Q: What surface does this nanobody cover on its target, the NifU N-terminal domain-containing protein of the NIF iron-sulfur cluster assembly system from Verrucomicrobiota? Residues in both chains are numbered sequentially, not by an antibody scheme.
Target: MTKDAYREILEFHAEHPQGSEPLEDHDCEGTYRSQKTGNHCSVRIKLADGAIERLSAEVKGSALARACASLMVSALVGVRMSEARKTALGVKSFLEAKDASDLPGELIVYRSILSFPERFDCALLAWRAFLESEGS
Starting binder: EVQLVESGGGLVQTGDSLRLSCAASGSISRFSPMAWFRQAPGKQRELVARVFLEIATYYADFAKVRFTISRDTAKQTVYLQMSSLRPEDTAVYYCAVILKSRAYWGQGTQVTVSS

The predicted pose of the binder on its target:
């Protein structure tokens, strides 16, 4: 996947944020507020048989934070909750610990963020909110 | 409203191949992932494979070697090439597109693999 493709993916998610409207009905909810920037994300999850049926991520923050939240929603819908949490931890590890393991599918775009530590807070905002989720 | 129609299922023998197709009607973005899921009797629906932009693929472990997902964005169509089929692959296979905050599902196509 080329650098142009990475930019195109992030631009799409910034312009057409997936899951930006809060769910009417949900089973789990998580929130995260960055102490560094004040950015905020609220995640709501509707489950069916342990899989994510619907997922929303409402972001107050940068265009990058919104794009990364949209990317998270797109990647996690349909996935079992246990695997989704594993993915979220993998994204954090990829950036924070510089784990060399590639991320699945469209999440490979995080390679384009890896060289910019100042962007990590925005890029992880929604993932952190997701990892804070618990039954409502 | 998006509608998805699967085709290509059927009864085959162990070791056979099948190609499933799924066409979407209505407007979808090329940036919306399309996926195949399956549900065997008495089991939960599980992801088989997902594709983004015709090239960014993800496979469940059981599918990684034997199945190939592909997409023709111009036709709004996703395919699943299944090789070396086994009786445990018997399931209803569902096409999905991920839009906004949820998946939209087709009606499913039955795949039955006999010994």
């Amino acid at each position: 996947m080329t650098k142009d493709a990475y930019r195109e993916i992030l631009e799409f998610h910034a312009e057409h944020p997936q899951g930006s409207e809060p769910l009417e009905d949900h089973d789990c909810e998580g929130t995260y507020r960055s102490q560094k920037t004040g950015n905020h994300c609220s995640v709501r999850i509707k489950l069916a048989d342990g899989a994510i049926e619907r997922l929303s991520a409402e972001v107050k923050g940068s265009a990058l934070a919104r794009a990364c939240a949209s990317l998270m929603v797109s990647a996690l819908v349909g996935v079992r909750m246990s695997e989704a949490r594993k993915t979220a931890l993998g994204v954090k590890s990829f950036l924070e610990a510089k784990d060399a393991s590639d991320l699945p599918g469209e999440l490979i775009v995080y390679r384009s963020i890896l060289s910019f530590p100042e962007r990590f807070d925005c890029a992880l905002l929604a993932w952190r909110a997701f990892l804070e989720s618990e039954g409502s | 409203e998006v509608q998805l129609v699967e085709s290509g299922g059927g009864l085959v023998q162990t070791g056979d191949s099948l190609r499933l197709s799924c066409a979407a009607s209505g407007s979808i973005s090329r940036f919306s992932p399309m996926a195949w899921f399956r549900q065997a009797p008495g089991k939960q629906r599980e992801l088989v494979a997902r594709v983004f932009l015709e090239i960014a693929t993800y496979y469940a472990d059981f599918a990684k070697v034997r199945f190939t997902i592909s997409r023709d964005t111009a036709k709004q169509t996703v395919y699943l090439q299944m090789s070396s089929l086994r009786p445990e692959d018997t399931a209803v296979y569902y096409c999905a597109v991920i839009l906004k905050s949820r998946a939209y599902w087709g009606q499913g196509t039955q795949v039955t693999v006999s010994s």

A: It covers a mixed patch. Target helices supply Glu8, Ile9, Phe12, Ser74, Ala75 and Glu106, a strand supplies Arg54 and Leu55, and loops add Met1, Gln18, Asp49, Val77, Gly78, Pro104 and Gly105. So there are greasy spots with acidic residues beside them. In the starting binder, Arg30 pairs with Glu8 and Arg50 with Glu106, while Phe31, Phe52 and Ile98 fill greasy spots. Structures and binding outcomes alike are computed by models, not measured in a laboratory.

Q: The first step makes two changes together, Phe31Thr in CDR1 and Phe52Tyr in CDR2. Beneficial, detrimental or neutral?

A: Detrimental, by a wide predicted margin, so the starting binder remains the incumbent. Phe31 rests on the target's Glu8 and Phe12; Thr31 keeps only Phe12. Tyr52 holds Ile9 and Glu106 as Phe52 does, and adds a hydrogen bond to His13. Elsewhere, binder Arg30 loses its salt bridge to Glu8. The small Thr31 probably fills the greasy spot less well, though the pair isn't separated here.

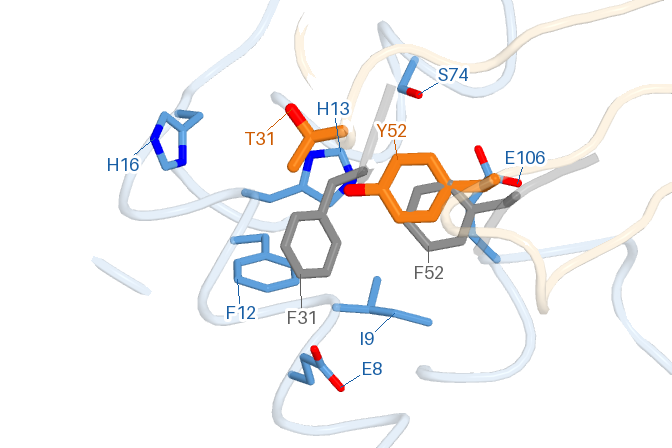
Close-up of Phe31Thr and Phe52Tyr, old side chains gray and new ones orange, with target residues including Glu8, Ile9, Phe12, His13 and Glu106 in blue. Only one of the repeated predictions is pictured each time, with dashes for its possible hydrogen bonds; only those that persist from model to model count as bonds in the text.

Q: Next come Pro33Arg in CDR1 and Ser101Gln in CDR3. If we make both, do we lose affinity?

A: Yes, predicted affinity falls a long way, and the incumbent stays. Pro33 only grazes the target's Ser74 and Glu106, while Ser101 shares a backbone-to-backbone hydrogen bond with Leu55. With both changes, the model finds no placement it trusts. Both new side chains are much larger, so crowding is a possible cause, but neither change is tested alone.

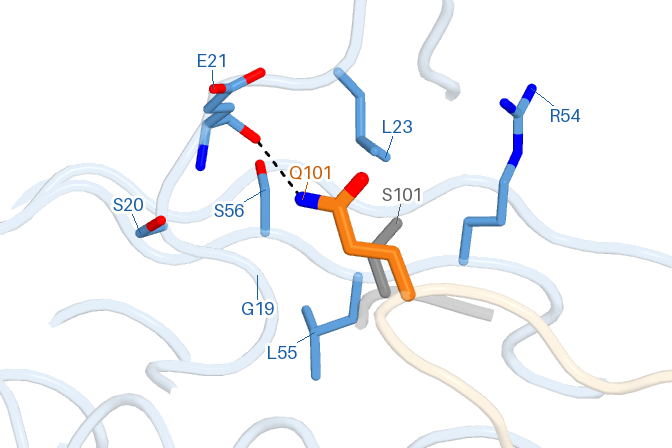
Close-up of Ser101Gln, with target residues including Gly19, Leu23, Arg54 and Leu55.

Q: Imagine a binder that differs from the incumbent only by Ile98Leu and Arg102His, both in CDR3. How does its affinity compare?

A: Much lower than the incumbent's, according to the prediction, so neither change is kept. Ile98 sits against the target's Ser74 and Val77, and Arg102 lies along Arg54. The variant's pose is too uncertain to show what replaces those contacts. Leucine is about as greasy as isoleucine, so lost greasiness doesn't explain the result, and the two changes can't be told apart.

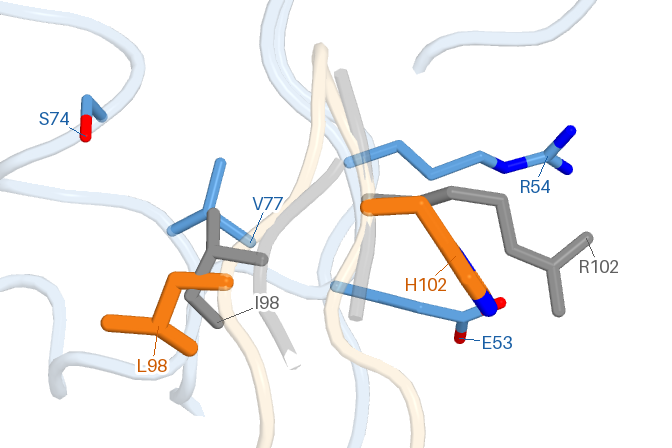
Close-up of Arg102His and Ile98Leu, with target residues Glu53, Arg54, Ser74 and Val77.

Q: Verdict on Arg50Gly in CDR2 together with Ile98Thr in CDR3?

A: Detrimental, again with a large predicted drop; the incumbent stands. Arg50 does several jobs: a salt bridge with the target's Glu106, packing on Ala75, and a hydrogen bond to Ala75's backbone. Glycine has no side chain to do any of them, and threonine is less greasy than the isoleucine that meets Ser74 and Val77. Either loss could contribute, and the modelled pose is unreliable.

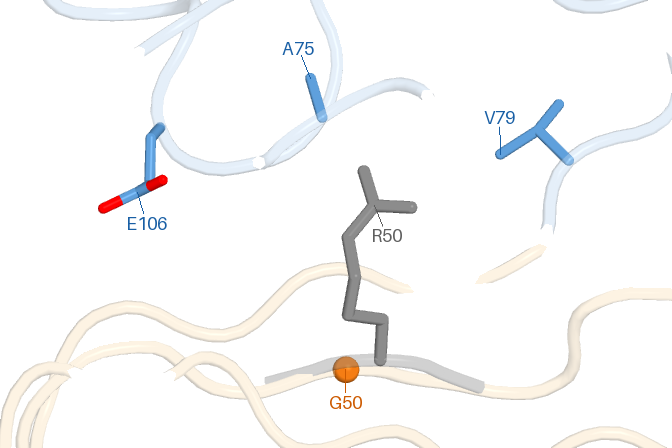
Close-up of Arg50Gly, with target residues Ala75, Val79 and Glu106.

Q: What happens to binding when the binder carries Pro33His and Ser101Val?

A: Binding probably deteriorates, and severely, so the incumbent is unchanged. Pro33 has only its light touch on the target's Ser74 and Glu106 to lose, and Ser101 its backbone link to Leu55. The model offers no dependable arrangement for either replacement. Histidine is bulkier than proline, as arginine is, so position 33 may have little room, but a change at 101 accompanies it both times.

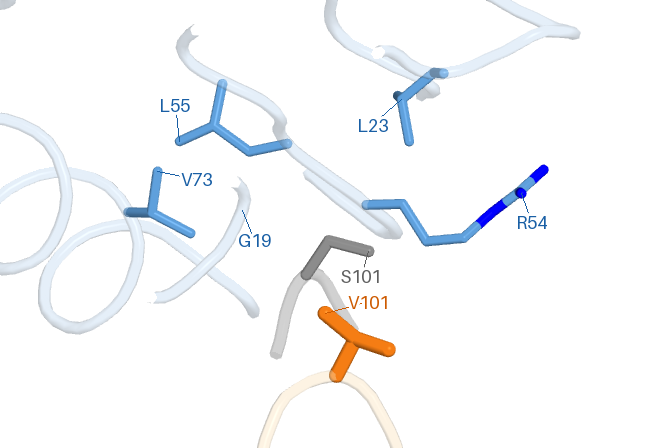
Close-up of Ser101Val, with target residues including Gly19, Leu23, Arg54 and Leu55.

Q: Now a single change in CDR3, Lys100Gly. Does it improve, impair or maintain binding?

A: It likely improves binding, and the predicted gain is large. Gly100 is carried forward in the new incumbent. Lys100 meets the target through its backbone, which hydrogen-bonds to Gln18, and Gly100 keeps that bond. The lysine side chain has no listed contact, so removing it apparently costs nothing. Binder Phe31 also gains contact with Ile9, but the contacts don't fully explain so large a gain.

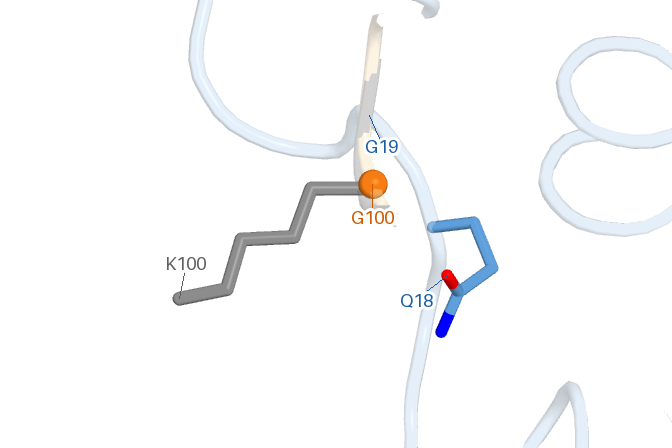
Close-up of Lys100Gly, with target residues Gln18 and Gly19.

Q: On that Gly100 binder, take Ala56Phe in CDR2. Beneficial, detrimental or neutral?

A: Neutral: predicted binding is about the same, and the incumbent keeps Ala56. Alanine touches the target's Gly105; phenylalanine touches Gly105 and also reaches Ile108. The larger aromatic ring evidently fits, but one more greasy contact doesn't raise the prediction here.

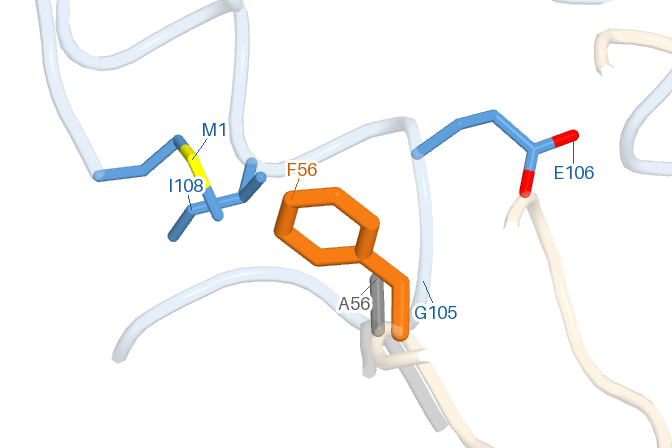
Close-up of Ala56Phe, with target residues Met1, Gly105, Glu106 and Ile108.

Q: If we make Phe52Trp in CDR2, do we lose affinity?

A: No, predicted affinity is roughly kept, though not improved, so Phe52 stays. Phe52 packs on the target's Ile9 and Glu106, and Trp52 keeps only Glu106. Nearby, binder Arg50 gives up its salt bridge with Glu106 and its packing on Ala75, but gains a hydrogen bond to the backbone of Val77. That new bond may offset some of what is lost.

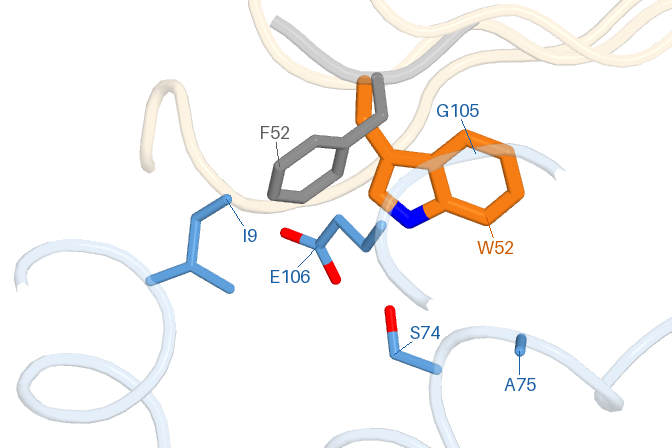
Close-up of Phe52Trp, with target residues including Ile9, Ala75, Gly105 and Glu106.

Q: Imagine a binder that differs from the incumbent only by Arg50Tyr and Leu53Tyr, both in CDR2. How does it compare?

A: Its predicted affinity is far lower, and the incumbent holds. Tyr50 hydrogen-bonds to the backbone of the target's Val77 but loses Arg50's packing on Ala75 and salt bridge with Glu106. Tyr53 gains Ala5, Ile9 and a hydrogen bond to Glu8, where Leu53 has only a slight touch on Met1. Tyrosine lacks arginine's positive charge, a plausible cost beside Glu106, but Phe52Trp also breaks that salt bridge without a penalty, so this can't be the whole story.

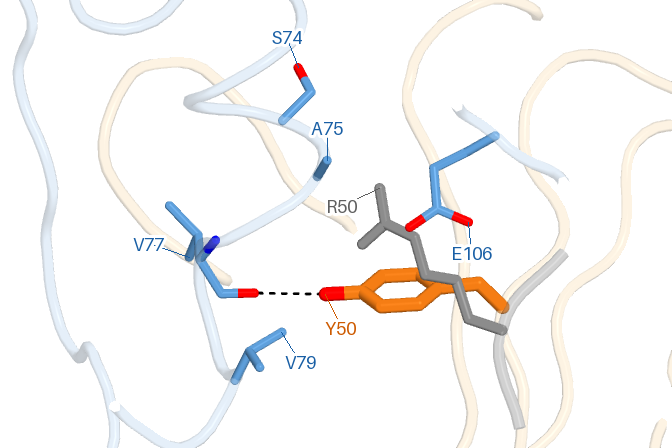
Close-up of Arg50Tyr, with target residues including Ala75, Val77 and Glu106.

Q: Verdict on Phe31Tyr in CDR1 with Ile98Trp in CDR3?

A: Detrimental, and heavily so in the prediction; both original residues stay. In the incumbent, Phe31 packs on the target's Glu8, Ile9 and Phe12, and Ile98 on Ser74 and Val77. The variant has no trustworthy pose to compare. Tryptophan is much larger than isoleucine and may not fit the same space, but the tyrosine could also be at fault.

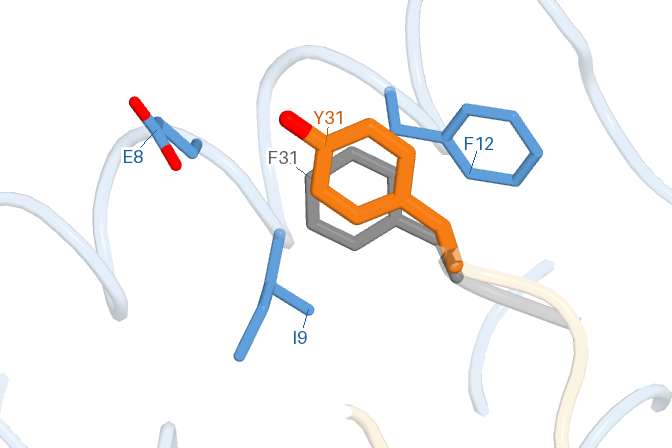
Close-up of Phe31Tyr laid onto the earlier design's pose, with target residues Glu8, Ile9 and Phe12.

Q: What happens to binding when the binder carries Phe52Leu in CDR2 and Gly100Pro in CDR3?

A: Binding probably deteriorates, by a large margin, and the incumbent remains. Phe52 covers the target's Ile9 and Glu106, and Gly100 holds Gln18 through its backbone. The model can't place the altered loops with confidence. Leucine loses the aromatic ring and proline is far stiffer than glycine; either may matter, and nothing here separates them.

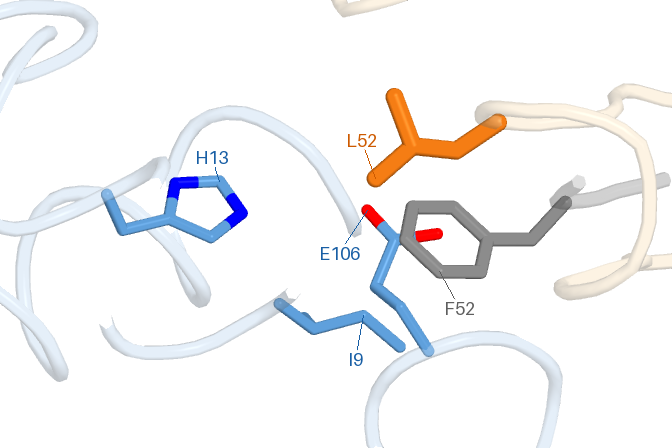
Close-up of Phe52Leu, with target residues Ile9, His13 and Glu106.

Q: Ala56Phe returns, this time with Leu99Gln in CDR3. Does the pair improve, impair or maintain binding?

A: It likely maintains binding, with a prediction close to the incumbent's, so neither change is adopted. Phe56 now spreads over the target's Ala5, Tyr6, Ile9, Glu106 and Ile108, where Ala56 meets only Gly105. Gln99 brushes Gln18 just as Leu99 does. The wider greasy contact brings no predicted gain, and the contacts don't say why.

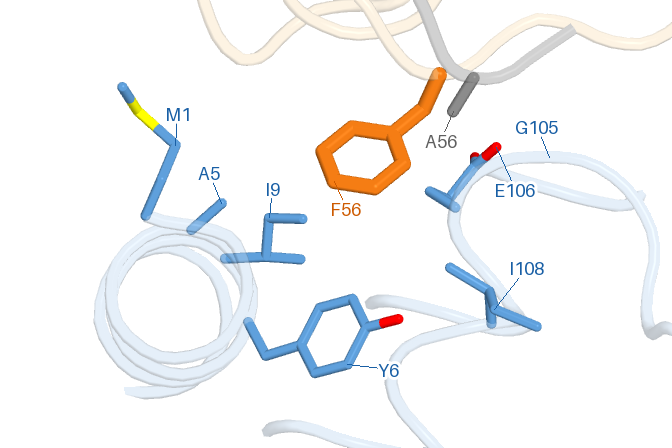
Close-up of Ala56Phe, with target residues including Ala5, Tyr6, Ile9, Glu106 and Ile108.

Q: Next, Phe31His in CDR1 joins Phe52Tyr in CDR2. Beneficial, detrimental or neutral?

A: Beneficial: predicted binding is plainly better, and both changes enter the incumbent beside Gly100. His31 keeps the target's Ile9 and Phe12 but not Phe31's contact with Glu8. Tyr52 retains Ile9 and Glu106 and adds a hydrogen bond to His13, and binder Leu53 now reaches Ile9. Tyrosine's polar group probably helps while its ring preserves the packing, but the credit belongs to the pair.

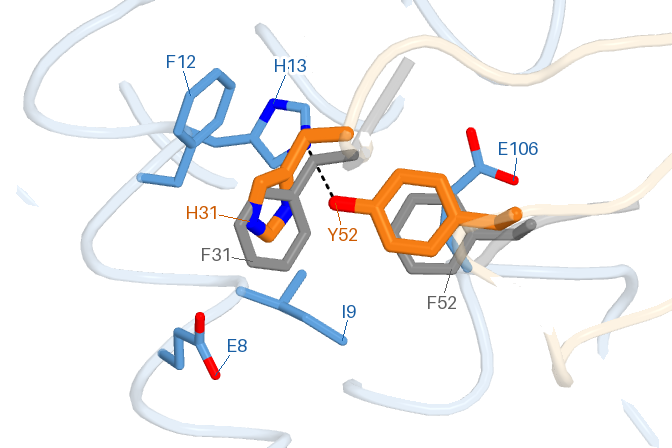
Close-up of Phe31His and Phe52Tyr, with target residues Glu8, Ile9, Phe12, His13 and Glu106.

Q: On this binder, add Ser32Asn in CDR1 and Ala56Phe in CDR2. Do we lose affinity?

A: No, we gain it, by a clear predicted step, and both changes are carried forward. Ser32 has no lasting contact with the target, whereas Asn32 hydrogen-bonds to Gln18. Phe56 expands Ala56's single contact with Gly105 to take in Met1, Ala5, Tyr6, Ile9, Glu106 and Ile108. Ala56Phe alone is neutral on an earlier incumbent, so Asn32 or the altered surroundings may matter, but this step doesn't isolate either.

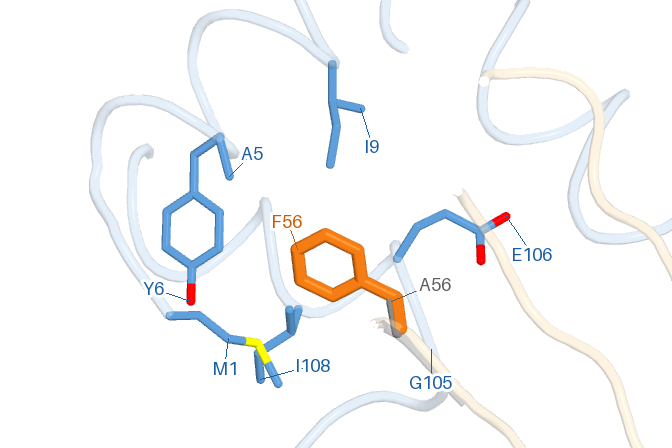
Close-up of Ala56Phe, with target residues including Met1, Tyr6, Ile9, Gly105 and Ile108.

Q: Imagine a binder that differs from the incumbent only by Tyr52Phe in CDR2 and Ala103Leu in CDR3. How does its affinity compare?

A: Much lower, by prediction, so the incumbent keeps Tyr52 and Ala103. Phe52 still packs on the target's Ile9 and Glu106 but loses the hydrogen bond to His13. Leu103 gains Val77 and Gly78, where Ala103 only skims Glu53 and Val77. Meanwhile binder Phe56 loses Tyr6, Ile9 and Glu106. The bulkier Leu103 may disturb the fit, but the two changes aren't separated.

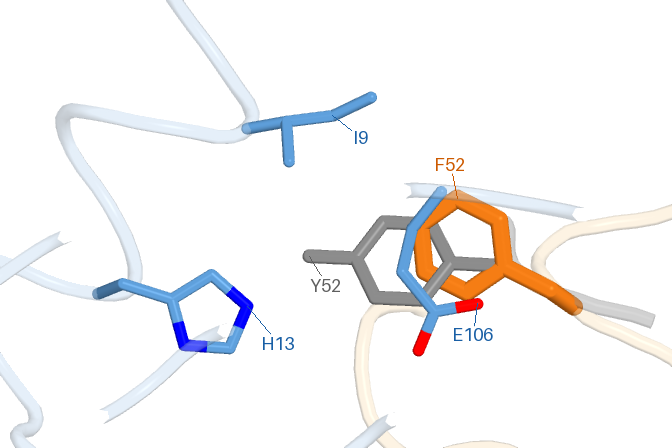
Close-up of Tyr52Phe, with target residues Ile9, His13 and Glu106.

Q: Verdict on Tyr52Asn in CDR2 with Ser101Thr in CDR3?

A: Neutral, with predicted binding about level, so the incumbent stays as it is. Asn52 gives up the target's Ile9 and His13 but hydrogen-bonds to Glu106. Thr101 keeps the backbone-to-backbone bond with Leu55, packs on Gly19, Leu23 and Leu55, and hydrogen-bonds to Arg54. The new contacts at 101 may balance the losses at 52.

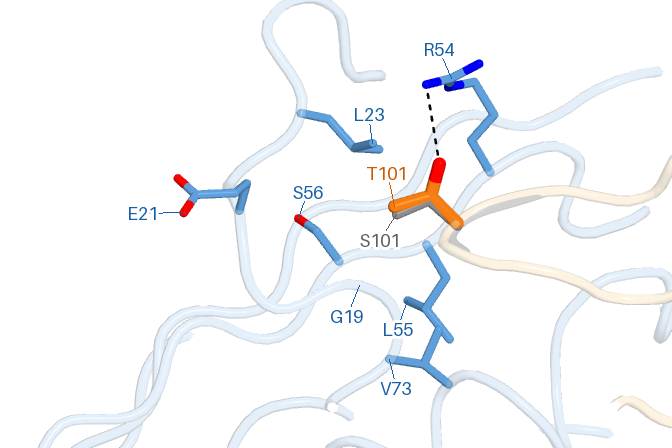
Close-up of Ser101Thr, with target residues including Gly19, Leu23, Arg54 and Leu55.

Q: Which binder is the overall best, then?

A: The one carrying Phe31His, Ser32Asn, Phe52Tyr, Ala56Phe and Lys100Gly, predicted to bind far better than the start. In its final model, His31 also hydrogen-bonds to the target's Glu8.
Final binder: EVQLVESGGGLVQTGDSLRLSCAASGSISRHNPMAWFRQAPGKQRELVARVYLEIFTYYADFAKVRFTISRDTAKQTVYLQMSSLRPEDTAVYYCAVILGSRAYWGQGTQVTVSS

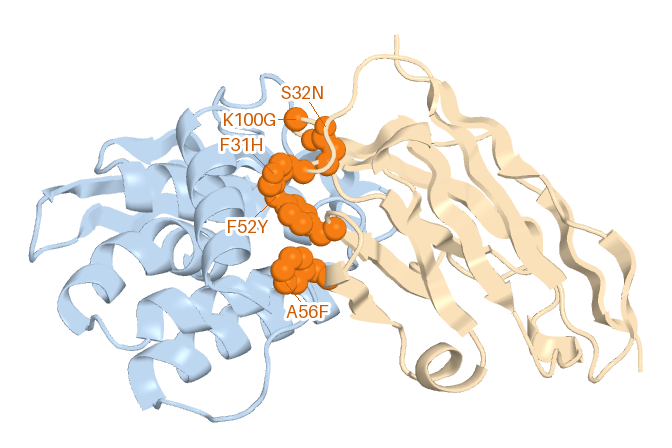
The whole final complex, target pale blue and binder pale orange, with the side chains that differ from the start as orange spheres.

Q: What does this target want from a binder?

A: The predictions favor arginine at 50, facing Glu106: glycine and tyrosine both fare badly there, though each arrives with a partner. They favor isoleucine at 98, against Ser74 and Val77, since leucine, threonine and tryptophan all appear in failing pairs. At 52, an aromatic that can also hydrogen-bond, such as tyrosine, looks good beside Ile9 and His13, though tryptophan is tolerated and asparagine passes alongside Thr101. Histidine at 31 suits the spot by Glu8, Ile9 and Phe12 in the one pairing tried, while threonine and tyrosine sit in losing pairs. Phenylalanine at 56 covers a broad greasy area, but pays off only alongside Asn32, which reaches Gln18. Glycine at 100 is the clearest single gain. At 101, a small residue that keeps the backbone link to Leu55 is the safer choice. The predictions advise against bulk at 33, proline at 100 and leucine at 103, with the caution that each of those was tested only in company.